# Interface mutations in a nanobody against a Desulfovibrio excisionase family protein

The target is an excisionase family DNA binding domain-containing protein from Desulfovibrio.

Target sequence: MEDLKNKGRRLNWRQACELLGCGKTRFYALIRKGMLPAYRVTGGKRGLWVYESECQGLVQCITSVAPENEAK

Starting nanobody, numbered sequentially along the chain: QVQLQESGGGLVQPGGSLRLSCAASGSDISSHPMGWYRQAPGKQREPVAISFSNGKAVYAEPVKGRFTISRDNAQNKVYLQMNSLKPEDTAVYYCWLLDTEYFAVSWGQGTQVTVSS

All structures, and all gains, losses and neutral effects, are computed rather than measured.

## CDR2 and CDR3 along the target backbone

Trial 1 mutates the binder's asparagine 54 to glycine in CDR2, and leucine 98 to tryptophan, threonine 100 to valine and glutamate 101 to aspartate in CDR3. The set is computed to be strongly unfavorable relative to the starting design. Originally, binder Asn54 rests against target Glu18 and Leu19, and binder Thr100 hydrogen-bonds to the backbone of target Leu20. Valine lacks the hydroxyl for that bond, and tryptophan may crowd target Val59 and Ile62, but the variant has no reliable pose to confirm either idea.

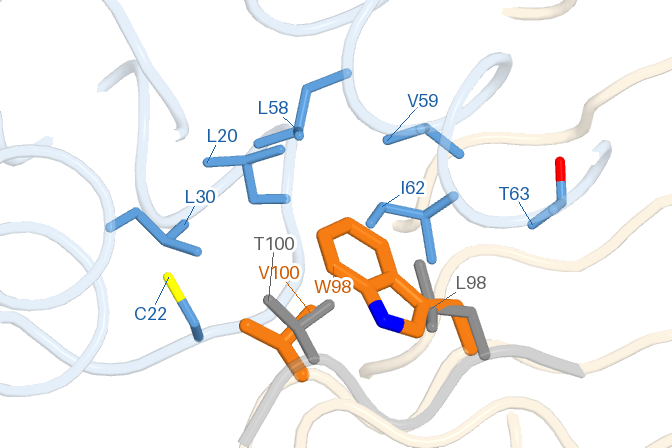
Threonine 100 to valine and leucine 98 to tryptophan near target Leu20, Val59 and Ile62, with old side chains gray, new ones orange and target residues blue. Each close-up shows one of several predicted models, with close polar atoms joined by dashes; the description keeps to bonds found in a majority of the models.

Trial 2, serine 53 to tyrosine in CDR2 with glutamate 101 to serine, is expected to reduce affinity greatly. Binder Ser53 shares a backbone hydrogen bond with target Leu19, while binder Glu101 bonds to the backbone of target Gly23. A ring may not fit the first site, and serine may be too short for the second.

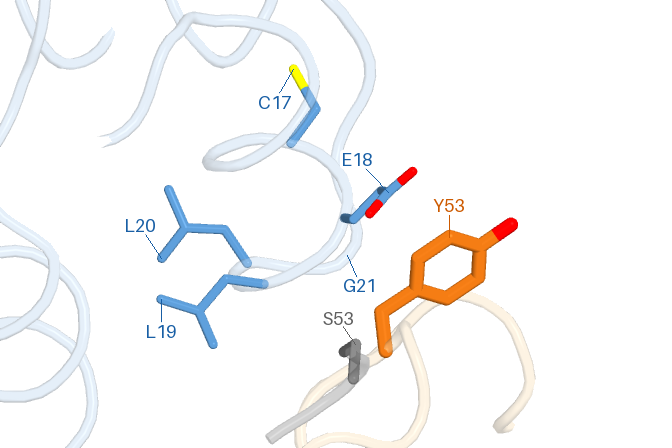
Serine 53 to tyrosine beside target Glu18, Leu19 and Leu20.

Trial 3 combines isoleucine 50 to leucine, serine 53 to alanine and asparagine 54 to serine in CDR2 with tryptophan 96 to aspartate in CDR3. The result is computed to be highly unfavorable. Binder Trp96 normally covers target Val59 and Thr63, where a charge could be costly, but the variant cannot be placed with confidence and no mutation is isolated.

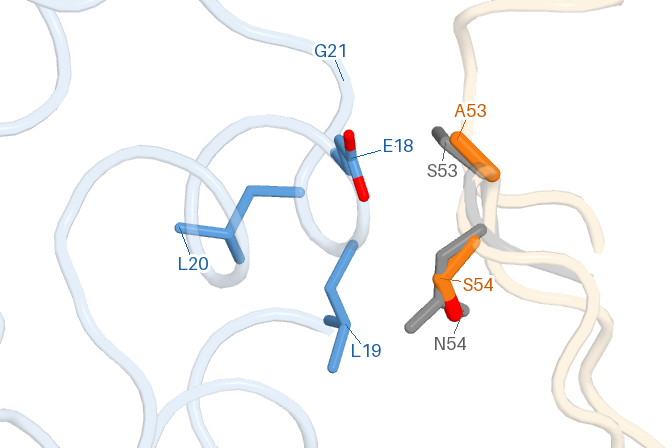
Serine 53 to alanine and asparagine 54 to serine, overlaid on the earlier pose near target Glu18 and Leu19.

Trial 4 mutates serine 53 to glycine and glutamate 101 to aspartate. The pair is expected to enhance affinity, and this variant becomes the working design. Binder Gly53 keeps the backbone bond to target Leu19. Binder Asp101 keeps the bonds to target Gly23 and Arg26, while its packing shifts from Arg26 to Cys22. Smaller residues may fit this stretch more comfortably, although their contributions cannot be separated. Elsewhere, binder Tyr37 loses its hydrogen bond to target Thr63.

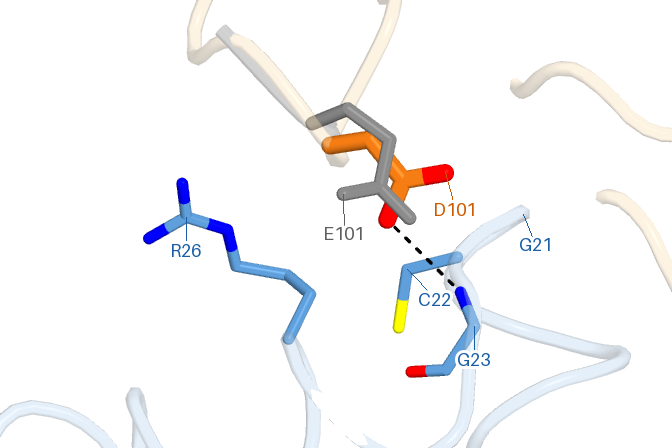
Glutamate 101 to aspartate beside target Cys22, Gly23 and Arg26.

## CDR3 and the nonpolar patch

In trial 5, threonine 100 to methionine is computed to be favorable and is carried forward. Methionine gives up the hydrogen bond to target Leu20 but still touches Leu20 and Cys22, and now reaches target Leu30, Leu58 and Ile62. Its backbone also bonds to target Arg26. Burying a long, flexible side chain in this nonpolar patch probably outweighs both the lost bond and the separation of binder Leu98 from target Ile62.

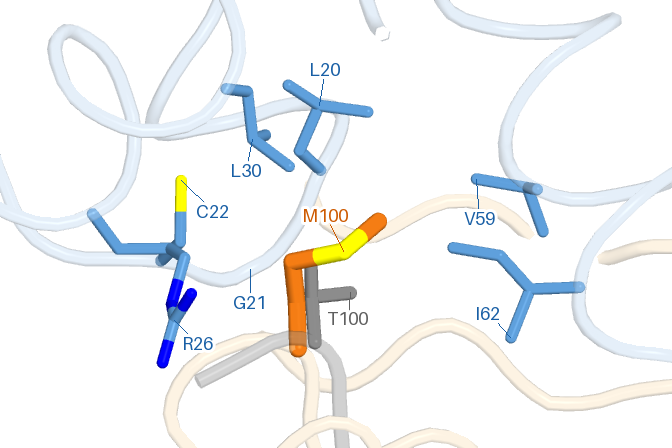
Threonine 100 to methionine among target Leu20, Cys22, Arg26, Leu30 and Ile62.

Trial 6 pairs tyrosine 102 to lysine with phenylalanine 103 to leucine, both in CDR3, and is expected to reduce affinity sharply. Binder Phe103 lies against target Leu30, Met35 and Ile62, which leucine may cover less fully. Binder Tyr102 has no persistent target contact, but without a dependable pose neither mutation can be excluded as the cause.

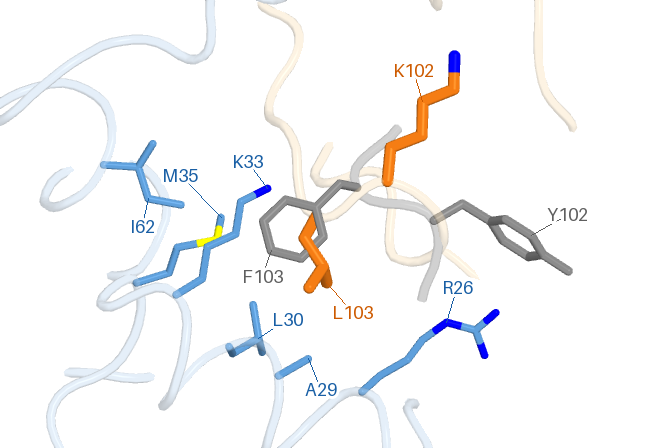
Phenylalanine 103 to leucine and tyrosine 102 to lysine near target Arg26, Leu30, Met35 and Ile62.

Tyrosine 102 to lysine alone, in trial 7, is computed to be strongly unfavorable. The preceding loss therefore need not come from leucine. Direct contacts do not explain this result.

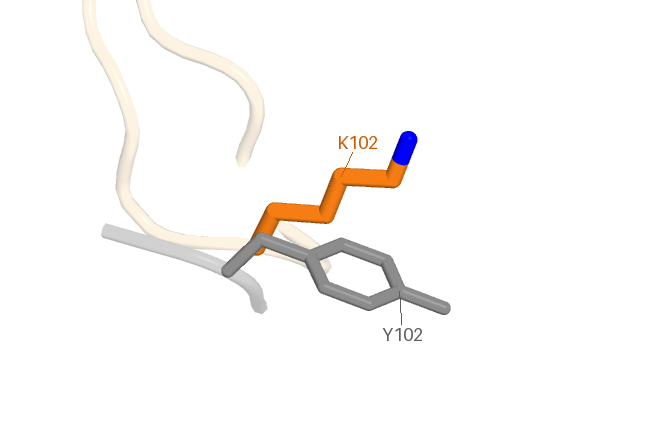
Tyrosine 102 to lysine, overlaid on the earlier pose, with no target residue near enough to draw.

## CDR contacts with the target helices and adjoining loop

Trial 8, asparagine 54 to serine, is expected to reduce affinity greatly. Binder Asn54 contacts target Glu18 and Leu19 and shares a backbone bond with Glu18. Serine could form that bond too, so the loss may reflect asparagine's packing or its influence on the CDR2 turn.

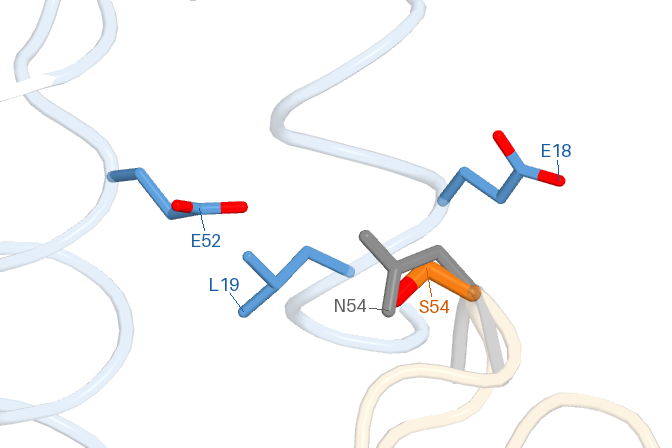
Asparagine 54 to serine, overlaid on the earlier pose near target Glu18, Leu19 and Glu52.

Trial 9 mutates phenylalanine 52 to serine in CDR2 and phenylalanine 103 to leucine. Together they are computed to be highly unfavorable. Binder Phe52 sits against target Leu19, Gln56 and Val59, a surface that small, polar serine is unlikely to cover. Removing aromatic rings from both loops may be why no convincing complex emerges.

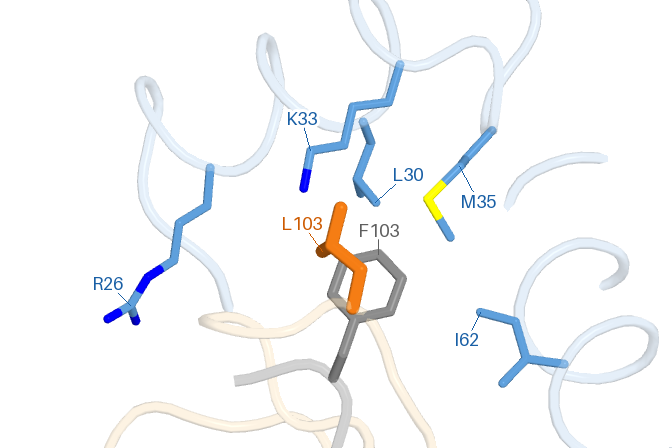
Phenylalanine 103 to leucine near target Leu30, Met35 and Ile62.

In trial 10, leucine 98 to phenylalanine with aspartate 101 to leucine is expected to reduce affinity markedly. Binder Phe98 adds contacts with target Ile62 and Thr63, but leucine cannot replace aspartate's hydrogen bond to target Gly23. Binder Met100 also loses its bond to target Arg26 and its reach to Leu58 and Ile62, suggesting that the added packing comes with a less well seated loop.

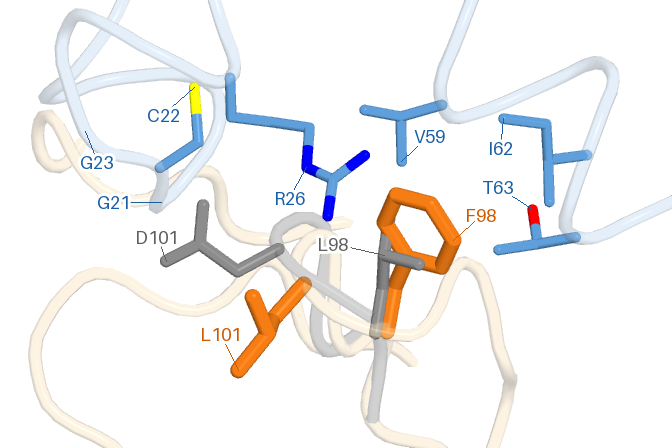
Leucine 98 to phenylalanine and aspartate 101 to leucine near target Gly23, Arg26, Val59 and Ile62.

Trial 11, lysine 56 to threonine in CDR2, is computed to be neutral and is not retained. The binder gives up a salt bridge to target Glu52 but also removes a positive charge near target Arg9. Threonine bonds to target Gln56, and binder Asn54 trades its backbone bond to target Glu18 for a bond to Glu52. These changes plausibly cancel.

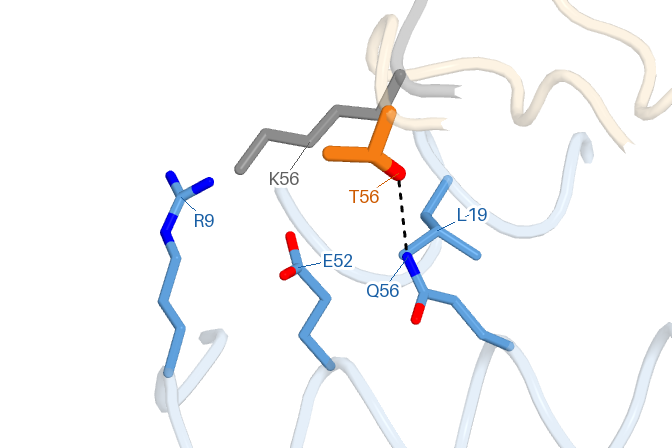
Lysine 56 to threonine near target Arg9, Glu52 and Gln56.

Trial 12 introduces glycine 53 to phenylalanine and methionine 100 to serine, a combination computed to be strongly unfavorable. No reliable pose results, but serine is presumably too short to reach target Leu30 and Ile62, and phenylalanine may obstruct the close approach to target Leu19.

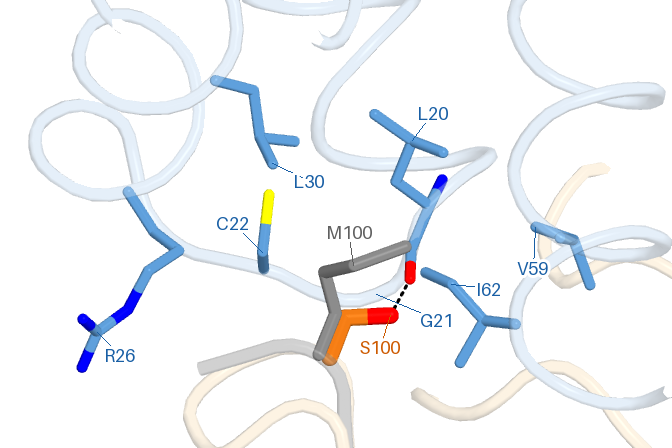
Methionine 100 to serine among target Leu20, Cys22, Leu30 and Ile62.

Glycine 53 to arginine with aspartate 101 to glutamate, in trial 13, is expected to reduce affinity. Arginine bonds to the backbone of target Glu18, but the backbone pairings of binder positions 53 and 54 with target Leu19 and Glu18 disappear. Glutamate preserves aspartate's contacts, so position 53 is the likelier cause, though it is not tested alone.

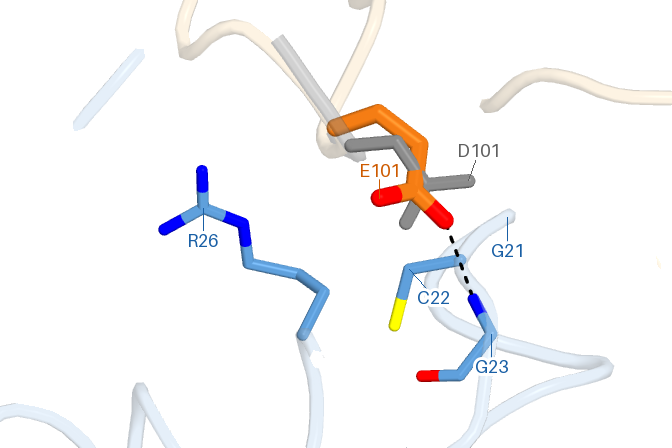
Aspartate 101 to glutamate beside target Cys22, Gly23 and Arg26.

## The surface around target Val59 and Ile62

Trial 14 mutates proline 33 to asparagine in CDR1 and phenylalanine 52 to leucine. The pair is computed to be highly unfavorable. Leucine touches the same target residues as phenylalanine, while asparagine replaces proline's packing against target Leu20 with a hydrogen bond to its backbone. Binder Trp96 loses contact with target Val59, and binder Met100 with target Leu58. New contacts elsewhere apparently fail to offset poorer nonpolar packing at the center.

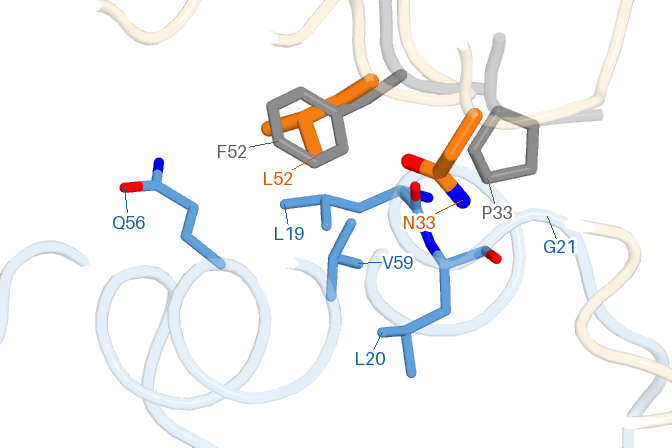
Proline 33 to asparagine and phenylalanine 52 to leucine near target Leu19, Leu20, Gln56 and Val59.

In trial 15, tryptophan 96 to threonine is expected to reduce affinity sharply. The mutation removes the ring that meets target Val59 and Thr63 and introduces branching next to the binder's backbone. With no trustworthy pose, it is unclear whether lost contact or altered local structure matters.

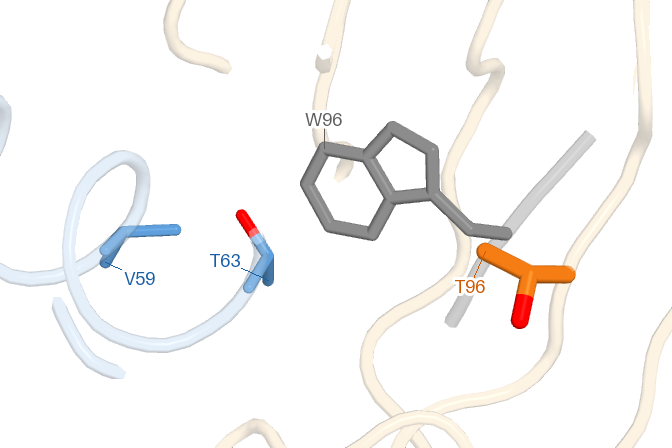
Tryptophan 96 to threonine beside target Val59 and Thr63.

Trial 16 combines proline 33 to methionine with isoleucine 50 to valine, phenylalanine 52 to tyrosine and valine 58 to leucine in CDR2. This set is computed to be strongly unfavorable. Binder Pro33 and Phe52 both meet target Val59, and binder Ile50 meets Gln60. Reshaping them together may spoil a close fit, although the variant's placement is uncertain.

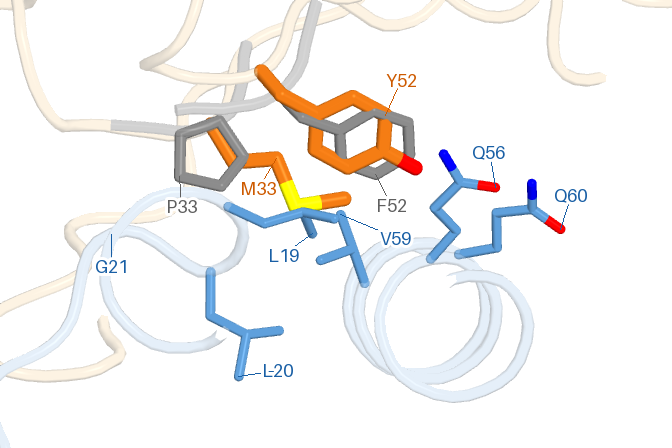
Phenylalanine 52 to tyrosine and proline 33 to methionine, overlaid on the earlier pose near target Leu19, Leu20 and Val59.

Phenylalanine 103 to tyrosine, in trial 17, is expected to leave affinity about unchanged, so the working design keeps phenylalanine. Tyrosine loses contact with target Leu30 but retains Met35 and Ile62, suggesting that the ring supplies the useful packing and the hydroxyl adds little.

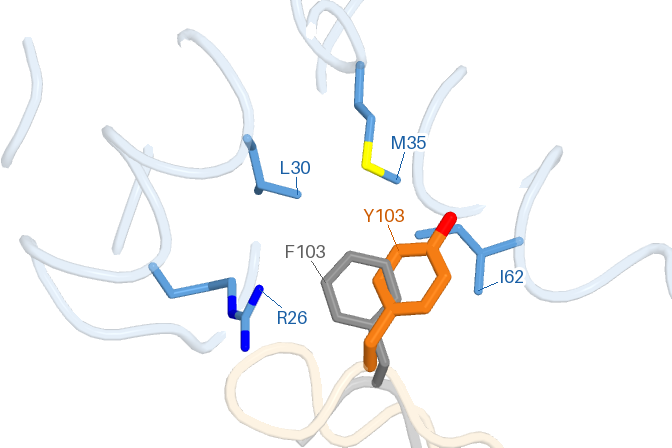
Phenylalanine 103 to tyrosine near target Leu30, Met35 and Ile62.

## Positions across the three CDRs

Trial 18 mutates serine 31 to aspartate in CDR1, isoleucine 50 to leucine, glycine 53 to leucine and phenylalanine 103 to valine. The variant is computed to be highly unfavorable. Binder Ser31 only grazes target Glu18, which aspartate might repel. Bulk at binder position 53 and reduced coverage at 103 are also possible causes, and no dependable pose distinguishes them.

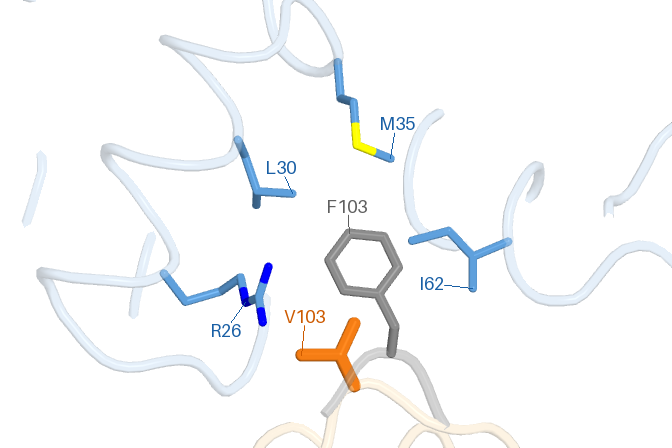
Phenylalanine 103 to valine, overlaid on the earlier pose near target Leu30, Met35 and Ile62.

Trial 19 mutates aspartate 28 to serine in CDR1, lysine 56 to threonine, tryptophan 96 to serine and tyrosine 102 to lysine. The combination is expected to enhance affinity, and all four are kept. As in trial 11, binder Thr56 bonds to target Gln56, and binder Asn54 switches its bond from target Glu18 to Glu52. Binder Ser96 and Lys102 only brush target Thr63 and Arg26, respectively, and binder Ser28 makes no lasting contact.

Binder Pro47, in the framework, now meets target Gln60, and binder Val58 meets Gln56, which may indicate a small shift in seating. The contacts do not explain why Lys102 and a small residue at 96 are accepted here when trials 7 and 15 predict large losses. Their effects appear to depend on the accompanying mutations.

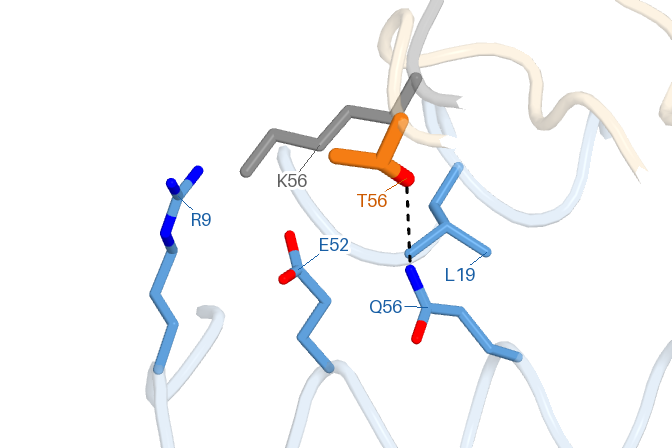
Lysine 56 to threonine with target Arg9, Leu19, Glu52 and Gln56.

## The whole interface

The trial 19 variant is the best overall and is computed to be far more favorable than the start. It carries the new residues Ser28, Gly53, Thr56, Ser96, Met100, Asp101 and Lys102.

Final sequence: QVQLQESGGGLVQPGGSLRLSCAASGSSISSHPMGWYRQAPGKQREPVAISFGNGTAVYAEPVKGRFTISRDNAQNKVYLQMNSLKPEDTAVYYCSLLDMDKFAVSWGQGTQVTVSS

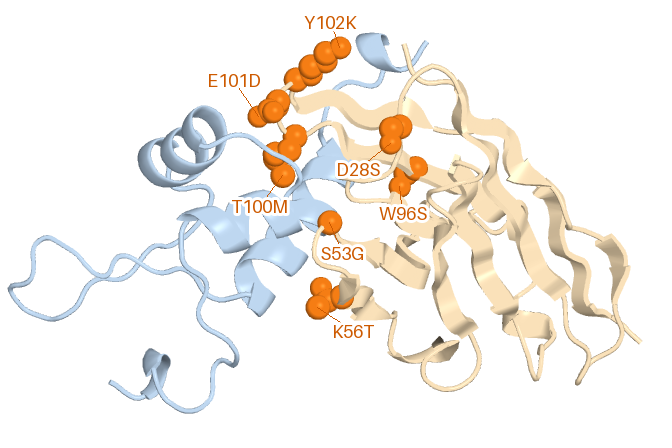
The final complex, with the target pale blue, the binder pale orange and side chains that differ from the start as orange spheres.

The predictions favor a binder that covers the target's nonpolar surface while hydrogen-bonding to the neighboring backbone. The clearest gain comes from a long, flexible, nonpolar side chain at binder position 100, reaching target Leu20, Leu30 and Ile62. Around it, the favored designs keep Pro33, Phe52 and Leu98 against target Val59, and an aromatic ring at 103 against target Met35 and Ile62.

Along target residues 18 to 26, the predictions favor binder glycine at 53, asparagine at 54 and aspartate at 101, with the glycine and aspartate supported only as a pair. Binder position 56 accepts lysine or threonine.

The predictions disfavor variants with bulk at 53 or 98, smaller residues at 52, 54 or 103, or no carboxylate at 101, although most of this evidence comes from combined mutations. Changes at 96 and 102 are computed to be costly when tried alone and need to be judged in their full sequence context.